Scientist: The target is a cupin domain-containing protein from Brucella: MTDMELQIGGVIEAPGFRGTVLGCLEAGAVVIEAEINGEIEAHVSHNTEVAVLLSGCMRVVMQGEERLFRVGEFVIIPKGVEHAVVAEIPSRLLLIGAMD

The starting binder is an antibody Fv: VH: DVQLQESGPSLVKPSQTLSLTCSVTGDTIKYFSWSWIRKFPGNRLEYMGYVRGRRPNVYNPSLKSRISITRDTSKNQYYLDLNSVTTEDTATYYCANLVLDYWGQGTLVTVSA VL: DIVLTQSPATLSVTPGNSVSLSCRASQSIKDELHWYQQKSHESPRLLIKYADTRMSGIPSRFRGRGRGTRFRLSINSVETEDFGMYFCQQSDDYPLTFGGGTKLEIK

Backbone model:
């Protein structure tokens, strides 16, 4: 039960993460505004994602790499890469990518 | 770059516990999931399981009652314990990351009386 | 467990010729199929992830394709360095599983 059809206004929750679907794009991609706090446990994305930091401060940790991101900066998280996100202060971001 | 290296005994007697260490360099193990895989004589590969941070480990059901994978983030190591081994557990043991694109060199463990 | 069946078990080939290796899954695994090469006394090396995406540094003569239950690895113009074992592996469901392997050997 991992395939979800997300609709505008739908909410996705997990520890440290709360996202709201803002829009749908072609090919099943969605735009999500998310709030993150603390550590988001590592996970593997099934599709390439773009994350843009809207407020706060976050680190994205991929194997062999850790980067601190500031407001307005973005990261591309490739499909199949295990990554973790650490928000030192409550942070908001925009997520863009296809969902399963 | 991330590197993994297995260490432990090369010979274990039947009914004992096989214990191996994976030392990871080039990155912290703290955030990620870490796997053990083995290759039997005859070239059959078996995924054994992985350890991760807060959620429960995932083990191959064929090993569930015998396997334990643990980690020590202060040493940047993770470990395999396989209980009650038999000669059928003779294999080359590998540590690897979750998505299996970083592998250790492998260590042959023979189970023999 | 998802069973991966590789065929043939052994391929004998003269360098310069091309080969195709097969991997069939017992259920749909979408594109979650990965190919590894393992030479004697080495650890497995990831060649292709997600059915068709070559890893950095892998020669273009290696090509993967497939989706669902049927997958192939092609090696155009086999070179002497290509001999060894080839395994497919799925990541659609845990435990991760491997095929039984195809041995590529010199004719």

Where do they meet?

Colleague: All structures and binding effects here are computed estimates, not measurements. Numbering is sequential along each chain; binder residues carry VH or VL, and unlabelled residues are the target's.

The site combines strands and loops. VH Y31 rests against E39, V61, A84 and V86, and VH F32 against V61, M62, Q63 and E82. VH S33 hydrogen-bonds to E82, while salt bridges join VH R55 to E41 and VL D31 to K79. This design is our initial reference.

Scientist: What happens with VH G to R at position 53, VH L to H at 98 and VL K to S at 30?

Colleague: Predicted binding is essentially unchanged, so the reference stays. VH G53 only grazes E41, whereas arginine makes a backbone hydrogen bond with it and a salt bridge with E39. VH H98 lies against E82 as leucine does, and VL position 30 has no lasting contact either way. Losses elsewhere, including the hydrogen bond from VH D27 to the G64 backbone, may offset the gains.

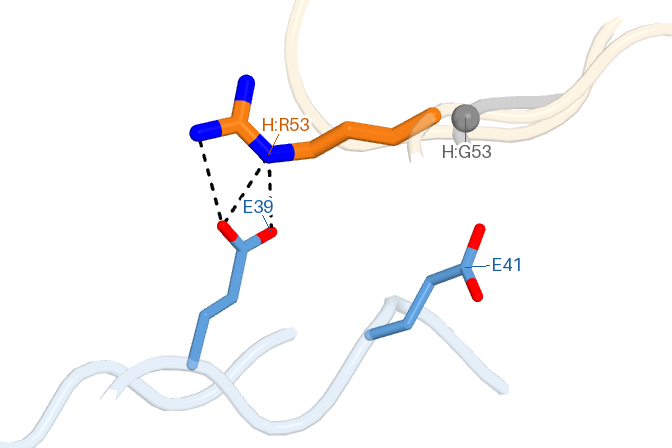
VH G to R at position 53, with the old side chain gray, the new one orange, and target E39 and E41 blue. In every panel, a dashed line is a polar contact in that particular model; the description keeps to bonds found in a majority of the models.

Scientist: And VH Y to F at position 31 with VH V to L at 99?

Colleague: Predicted binding is much weaker, with no reliable placement of the antibody. VH position 31 keeps its ring but loses its hydroxyl, and VH position 99, which touches V44 in the reference, grows. Either lost polarity or crowding could be responsible.

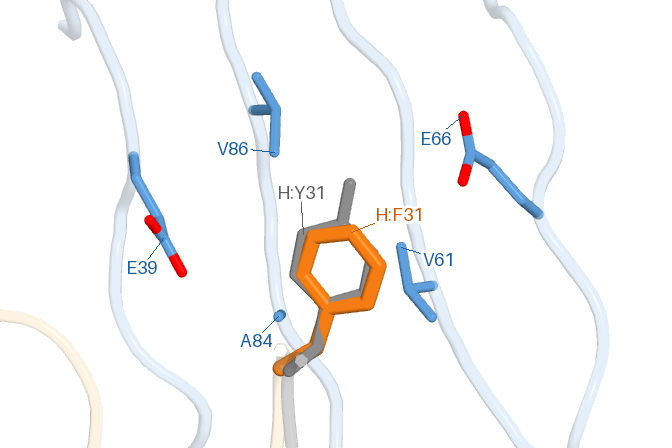
VH Y to F at position 31, with target E39, V61, E66, A84 and V86.

Scientist: How about VH Y to L at position 31, VH F to E at 32 and VL D to Q at 31?

Colleague: These replacements are expected to reduce affinity sharply. They remove both rings covering V61 and the charge that pairs with K79. Glutamate at VH position 32 may also be repelled by E82.

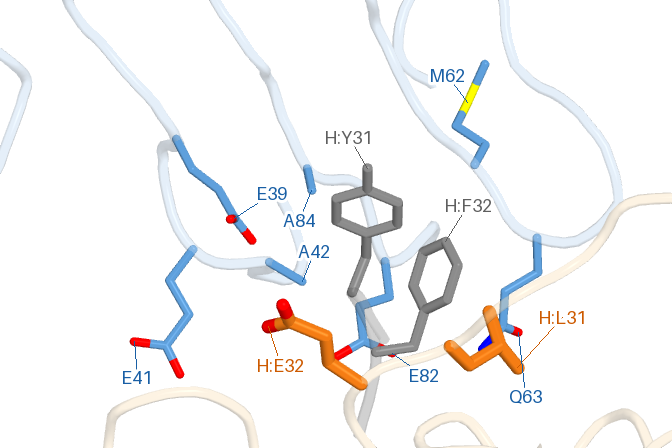
VH Y to L at position 31 and F to E at 32, overlaid on the reference pose near target E39, M62, Q63 and E82.

Scientist: What of VH D to I at position 27, VH R to Y at 55 and VL D to Q at 31?

Colleague: The predicted effect is strongly negative. Isoleucine's side chain cannot hydrogen-bond to G64, and neutral residues cannot form the salt bridges to E41 and K79. Together, those polar links probably help orient the antibody.

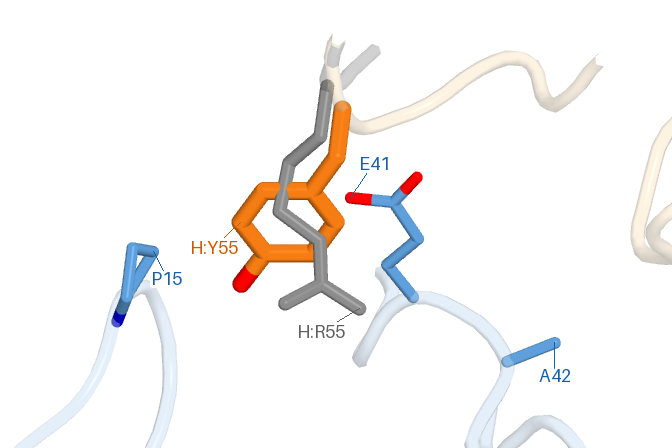
VH R to Y at position 55, overlaid on the reference pose near target P15, E41 and A42.

Scientist: Suppose we take VH F to L at position 32, VH D to E at 101 and VL E to L at 32.

Colleague: Predicted binding is greatly reduced. VH position 32 stays hydrophobic, VH D101 only brushes Q63, and VL L32 lacks the carboxylate available to bond with H46. Without a dependable structure, the cause remains open.

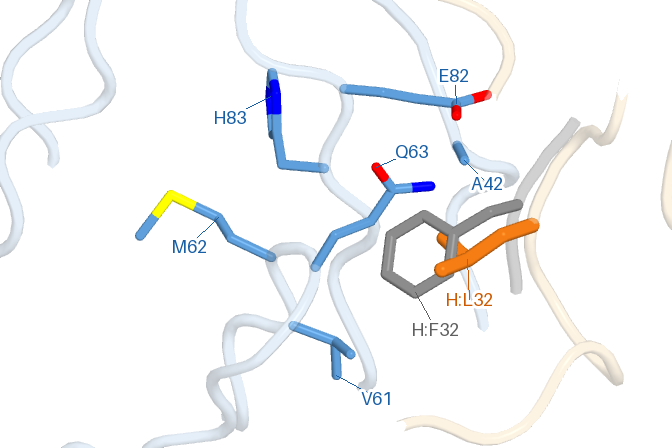
VH F to L at position 32, overlaid on the reference pose near target V61, M62, Q63 and E82.

Scientist: And VH F to S at position 32, VH R to M at 55 and VL Y to E at 50?

Colleague: That variant is predicted to be highly deleterious. Serine is probably too small to cover V61 and M62, methionine has no charge for E41, and the VL Y50 ring that lies against K79 and G80 is gone.

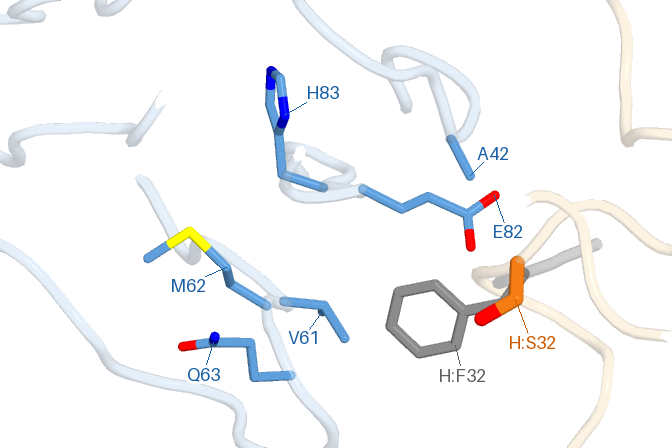
VH F to S at position 32, with target V61, M62, Q63 and E82.

Scientist: What about VH W to Y at position 34 with VH G to P at 53?

Colleague: Predicted binding is far weaker. The original residues only skim Q63 and E41, respectively, so contacts explain little. Proline may restrict the loop, or tryptophan may support the antibody's own fold.

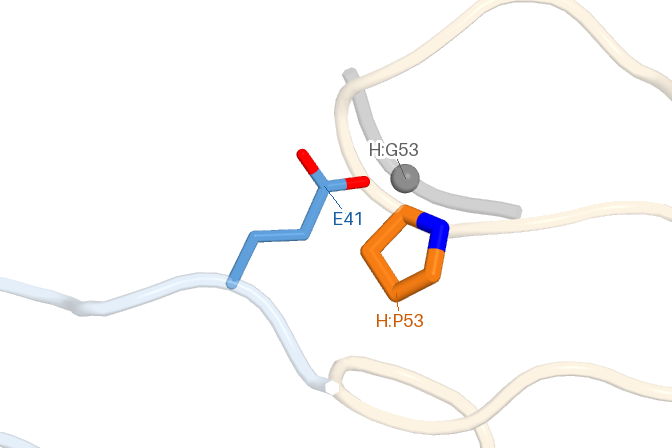
VH G to P at position 53, overlaid on the reference pose near target E41.

Scientist: How do VH S to Y at position 33, VH R to K at 52 and VL E to T at 32 fare?

Colleague: They are expected to reduce affinity substantially. VH S33 holds E82 through backbone and side-chain hydrogen bonds, where tyrosine may not fit. VH R52 hardly reaches E41, but shortening VL E32 could cost its bond to H46.

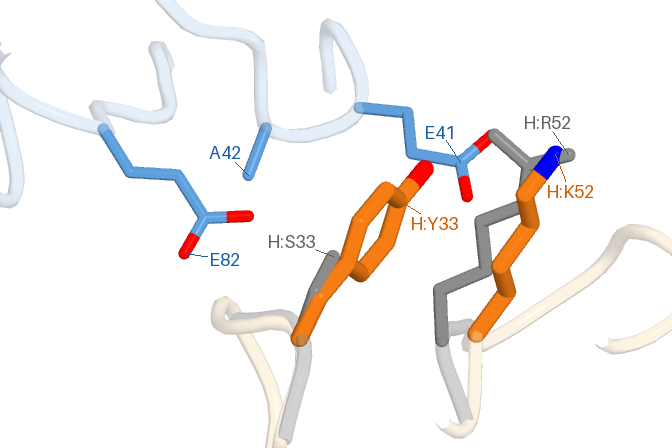
VH S to Y at position 33 and R to K at 52, overlaid on the reference pose near target E41, A42 and E82.

Scientist: And, all in VH, G to Y at position 53, R to H at 54 and L to H at 98?

Colleague: The predicted effect is large and negative. VH H98 also appears in the earlier neutral variant, so suspicion falls more on the other replacements. Adjacent rings might distort the loop where VH R54 makes a backbone hydrogen bond with E41.

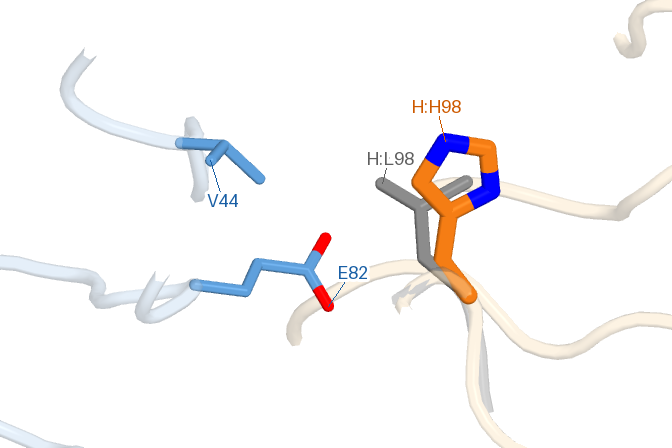
VH L to H at position 98, overlaid on the reference pose near target V44 and E82.

Scientist: What follows from VH F to M at position 32 with VH N to G at 97?

Colleague: Much weaker predicted binding. Flexible methionine may cover V61 and M62 less firmly than the ring does. VH N97 makes only glancing contact with Q63, but glycine could loosen its loop.

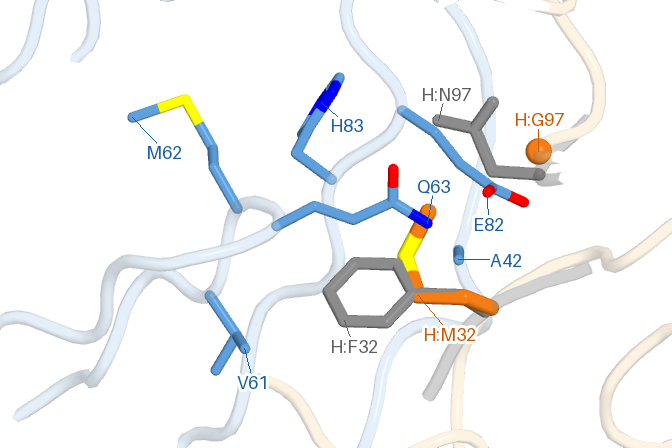
VH F to M at position 32 and N to G at 97, overlaid on the reference pose near target V61, M62, Q63 and E82.

Scientist: Consider VH F to E at position 32, VH L to W at 98 and VL Y to F at 50.

Colleague: This combination is predicted to be severely deleterious. Both original VH residues touch E82, which would now face a like charge and a much bulkier neighbor. Any effect of losing the VL hydroxyl cannot be separated out.

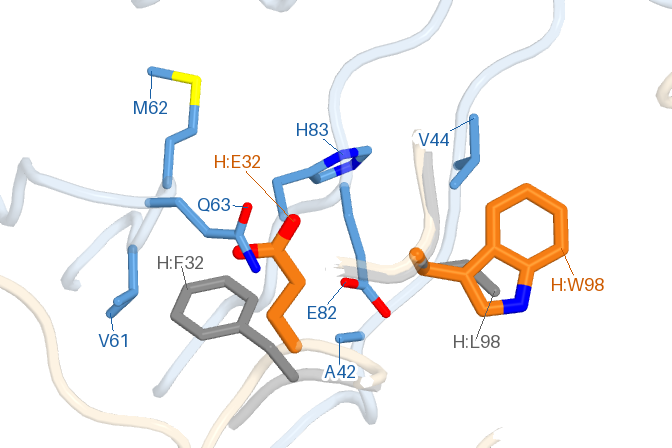
VH F to E at position 32 and L to W at 98, overlaid on the reference pose near target V44, V61 and E82.

Scientist: What about VH F to L at position 32 with VH G to R at 53?

Colleague: Predicted binding is improved, and this variant becomes the reference. VH L32 keeps M62, Q63 and E82 as neighbors while trading V61 for H83. VH R53 forms a salt bridge with E39 that glycine cannot offer. Q63 gains a hydrogen bond from VH D27 and contact with VH Y102, although VH Y31 leaves A84.

Charge pairing and readjusted packing plausibly help. Neither replacement earns sole credit, as each also occurs in a variant with no predicted gain.

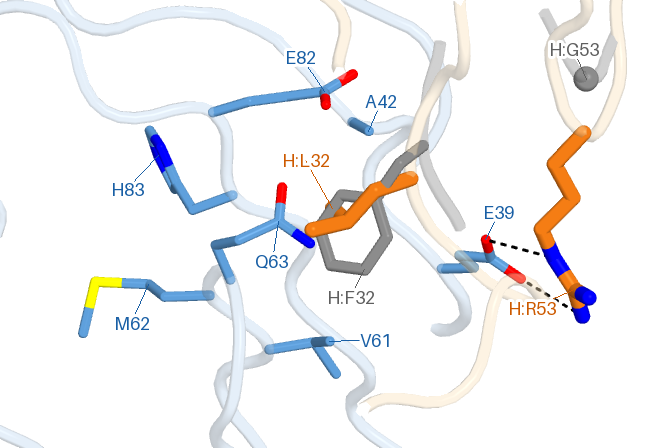
VH F to L at position 32 and G to R at 53, with target E39, V61, M62, Q63, E82 and H83.

Scientist: From there, what do VL E to P at position 32 and VL Y to Q at 50 do?

Colleague: Predicted binding is sharply reduced. Proline cannot reproduce glutamate's hydrogen bond to H46, and glutamine offers K79 and G80 no aromatic face. The VL side of the interface may therefore matter too.

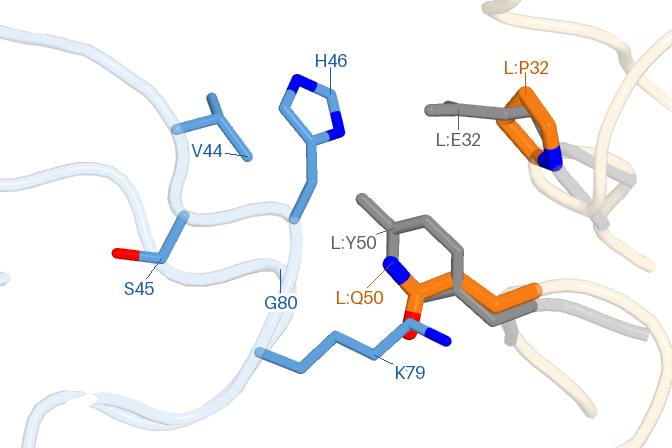
VL E to P at position 32 and Y to Q at 50, overlaid on the reference pose near target H46, K79 and G80.

Scientist: And VH N to W at position 97 with VL Y to D at 50?

Colleague: The pair is expected to reduce affinity greatly. In the current reference, VH N97 sits against Q63 and hydrogen-bonds to it, so tryptophan may crowd that spot. Aspartate could in principle attract K79, but it gives up the packing of VL Y50.

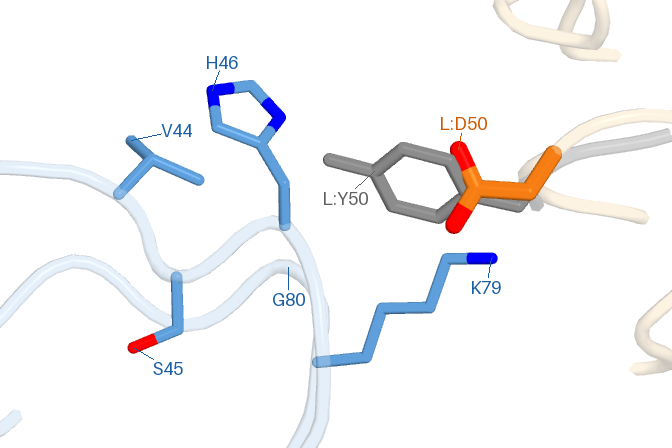
VL Y to D at position 50, overlaid on the reference pose near target H46, K79 and G80.

Scientist: How about VH L to V at position 32 with VH L to M at 98?

Colleague: The predicted effect is strongly negative, although both stay hydrophobic. Valine may be too short to span M62, Q63, E82 and H83, and methionine may fit against E82 differently. Shape seems to count as well.

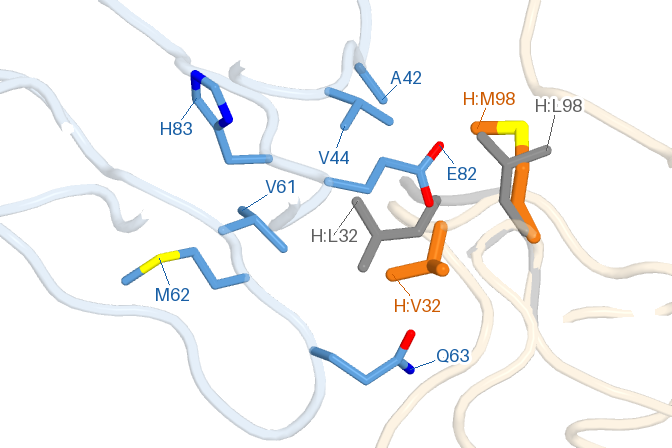
VH L to V at position 32 and L to M at 98, overlaid on the reference pose near target M62, Q63, E82 and H83.

Scientist: What of VH R to Y at position 53, VH Y to R at 102 and VL D to I at 31?

Colleague: Predicted binding is far weaker. The charges that pair with E39 and K79 disappear, as does the ring beside Q63. Any of these losses could contribute.

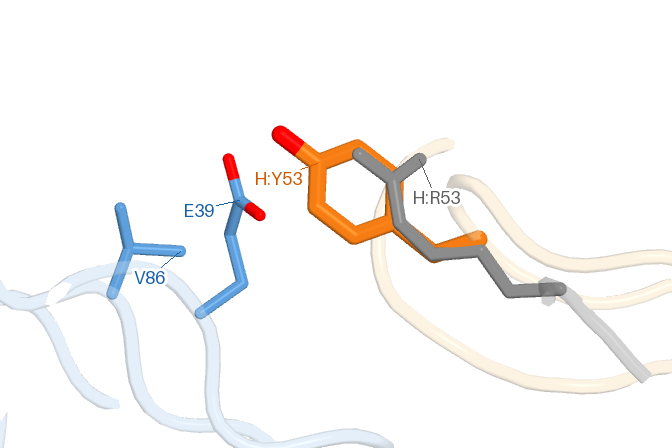
VH R to Y at position 53, with target E39 and V86.

Scientist: And VH R to N at position 53, VH N to P at 57 and VL K to S at 30?

Colleague: This variant is predicted to be beneficial and becomes the reference. VH N53 hydrogen-bonds to E39 in place of the salt bridge, suggesting that this position needs no positive charge, and VH L32 picks up V61. VH position 57 and VL position 30 have no persistent target contact before or after. Proline might steady the loop, but the individual contributions are unresolved.

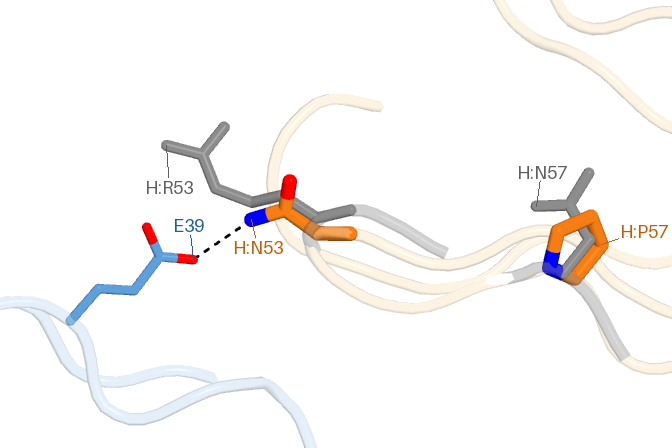
VH R to N at position 53 and N to P at 57, with target E39.

Scientist: Which design comes out best overall?

Colleague: The one just described: VH: DVQLQESGPSLVKPSQTLSLTCSVTGDTIKYLSWSWIRKFPGNRLEYMGYVRNRRPPVYNPSLKSRISITRDTSKNQYYLDLNSVTTEDTATYYCANLVLDYWGQGTLVTVSA VL: DIVLTQSPATLSVTPGNSVSLSCRASQSISDELHWYQQKSHESPRLLIKYADTRMSGIPSRFRGRGRGTRFRLSINSVETEDFGMYFCQQSDDYPLTFGGGTKLEIK

It carries VH L32, VH N53, VH P57 and VL S30. Its predicted binding is much stronger than the starting design's, though confidence in the modelled interface is moderate.

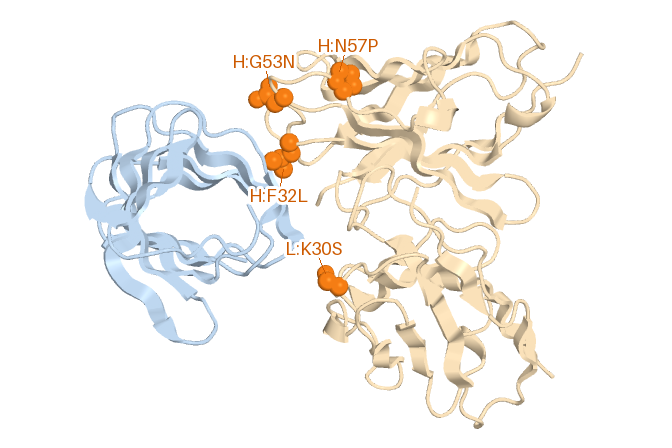
The final complex, with the target pale blue, the binder pale orange and side chains that differ from the start as orange spheres.

Scientist: So what does this target want from a binder?

Colleague: The predictions favor close-fitting hydrophobic contacts surrounded by polar partners. Tyrosine at VH position 31 covers V61 and V86 and hydrogen-bonds to R59, while leucine at VH position 32 spans V61 through Q63, E82 and H83. Aliphatic VH L98 and VH V99 meet E82 and V44, and aromatic VL Y50 covers K79 and G80.

The target's glutamates suit hydrogen-bond donors or positive charges: small VH S33 for E82, VH N53 and VH R54 for E39, and VH R55 for E41. Acidic VL D31 complements K79, and VH D27, VH N97 and VH Y102 gather around Q63.

The predictions argue against acidic or short side chains at VH position 32, bulky ones at VH positions 33 and 97, tyrosine or proline at VH position 53, and giving up VH Y31, VL Y50 or the salt bridges to E41 and K79. Since every variant combines replacements, these preferences at single positions remain inferences.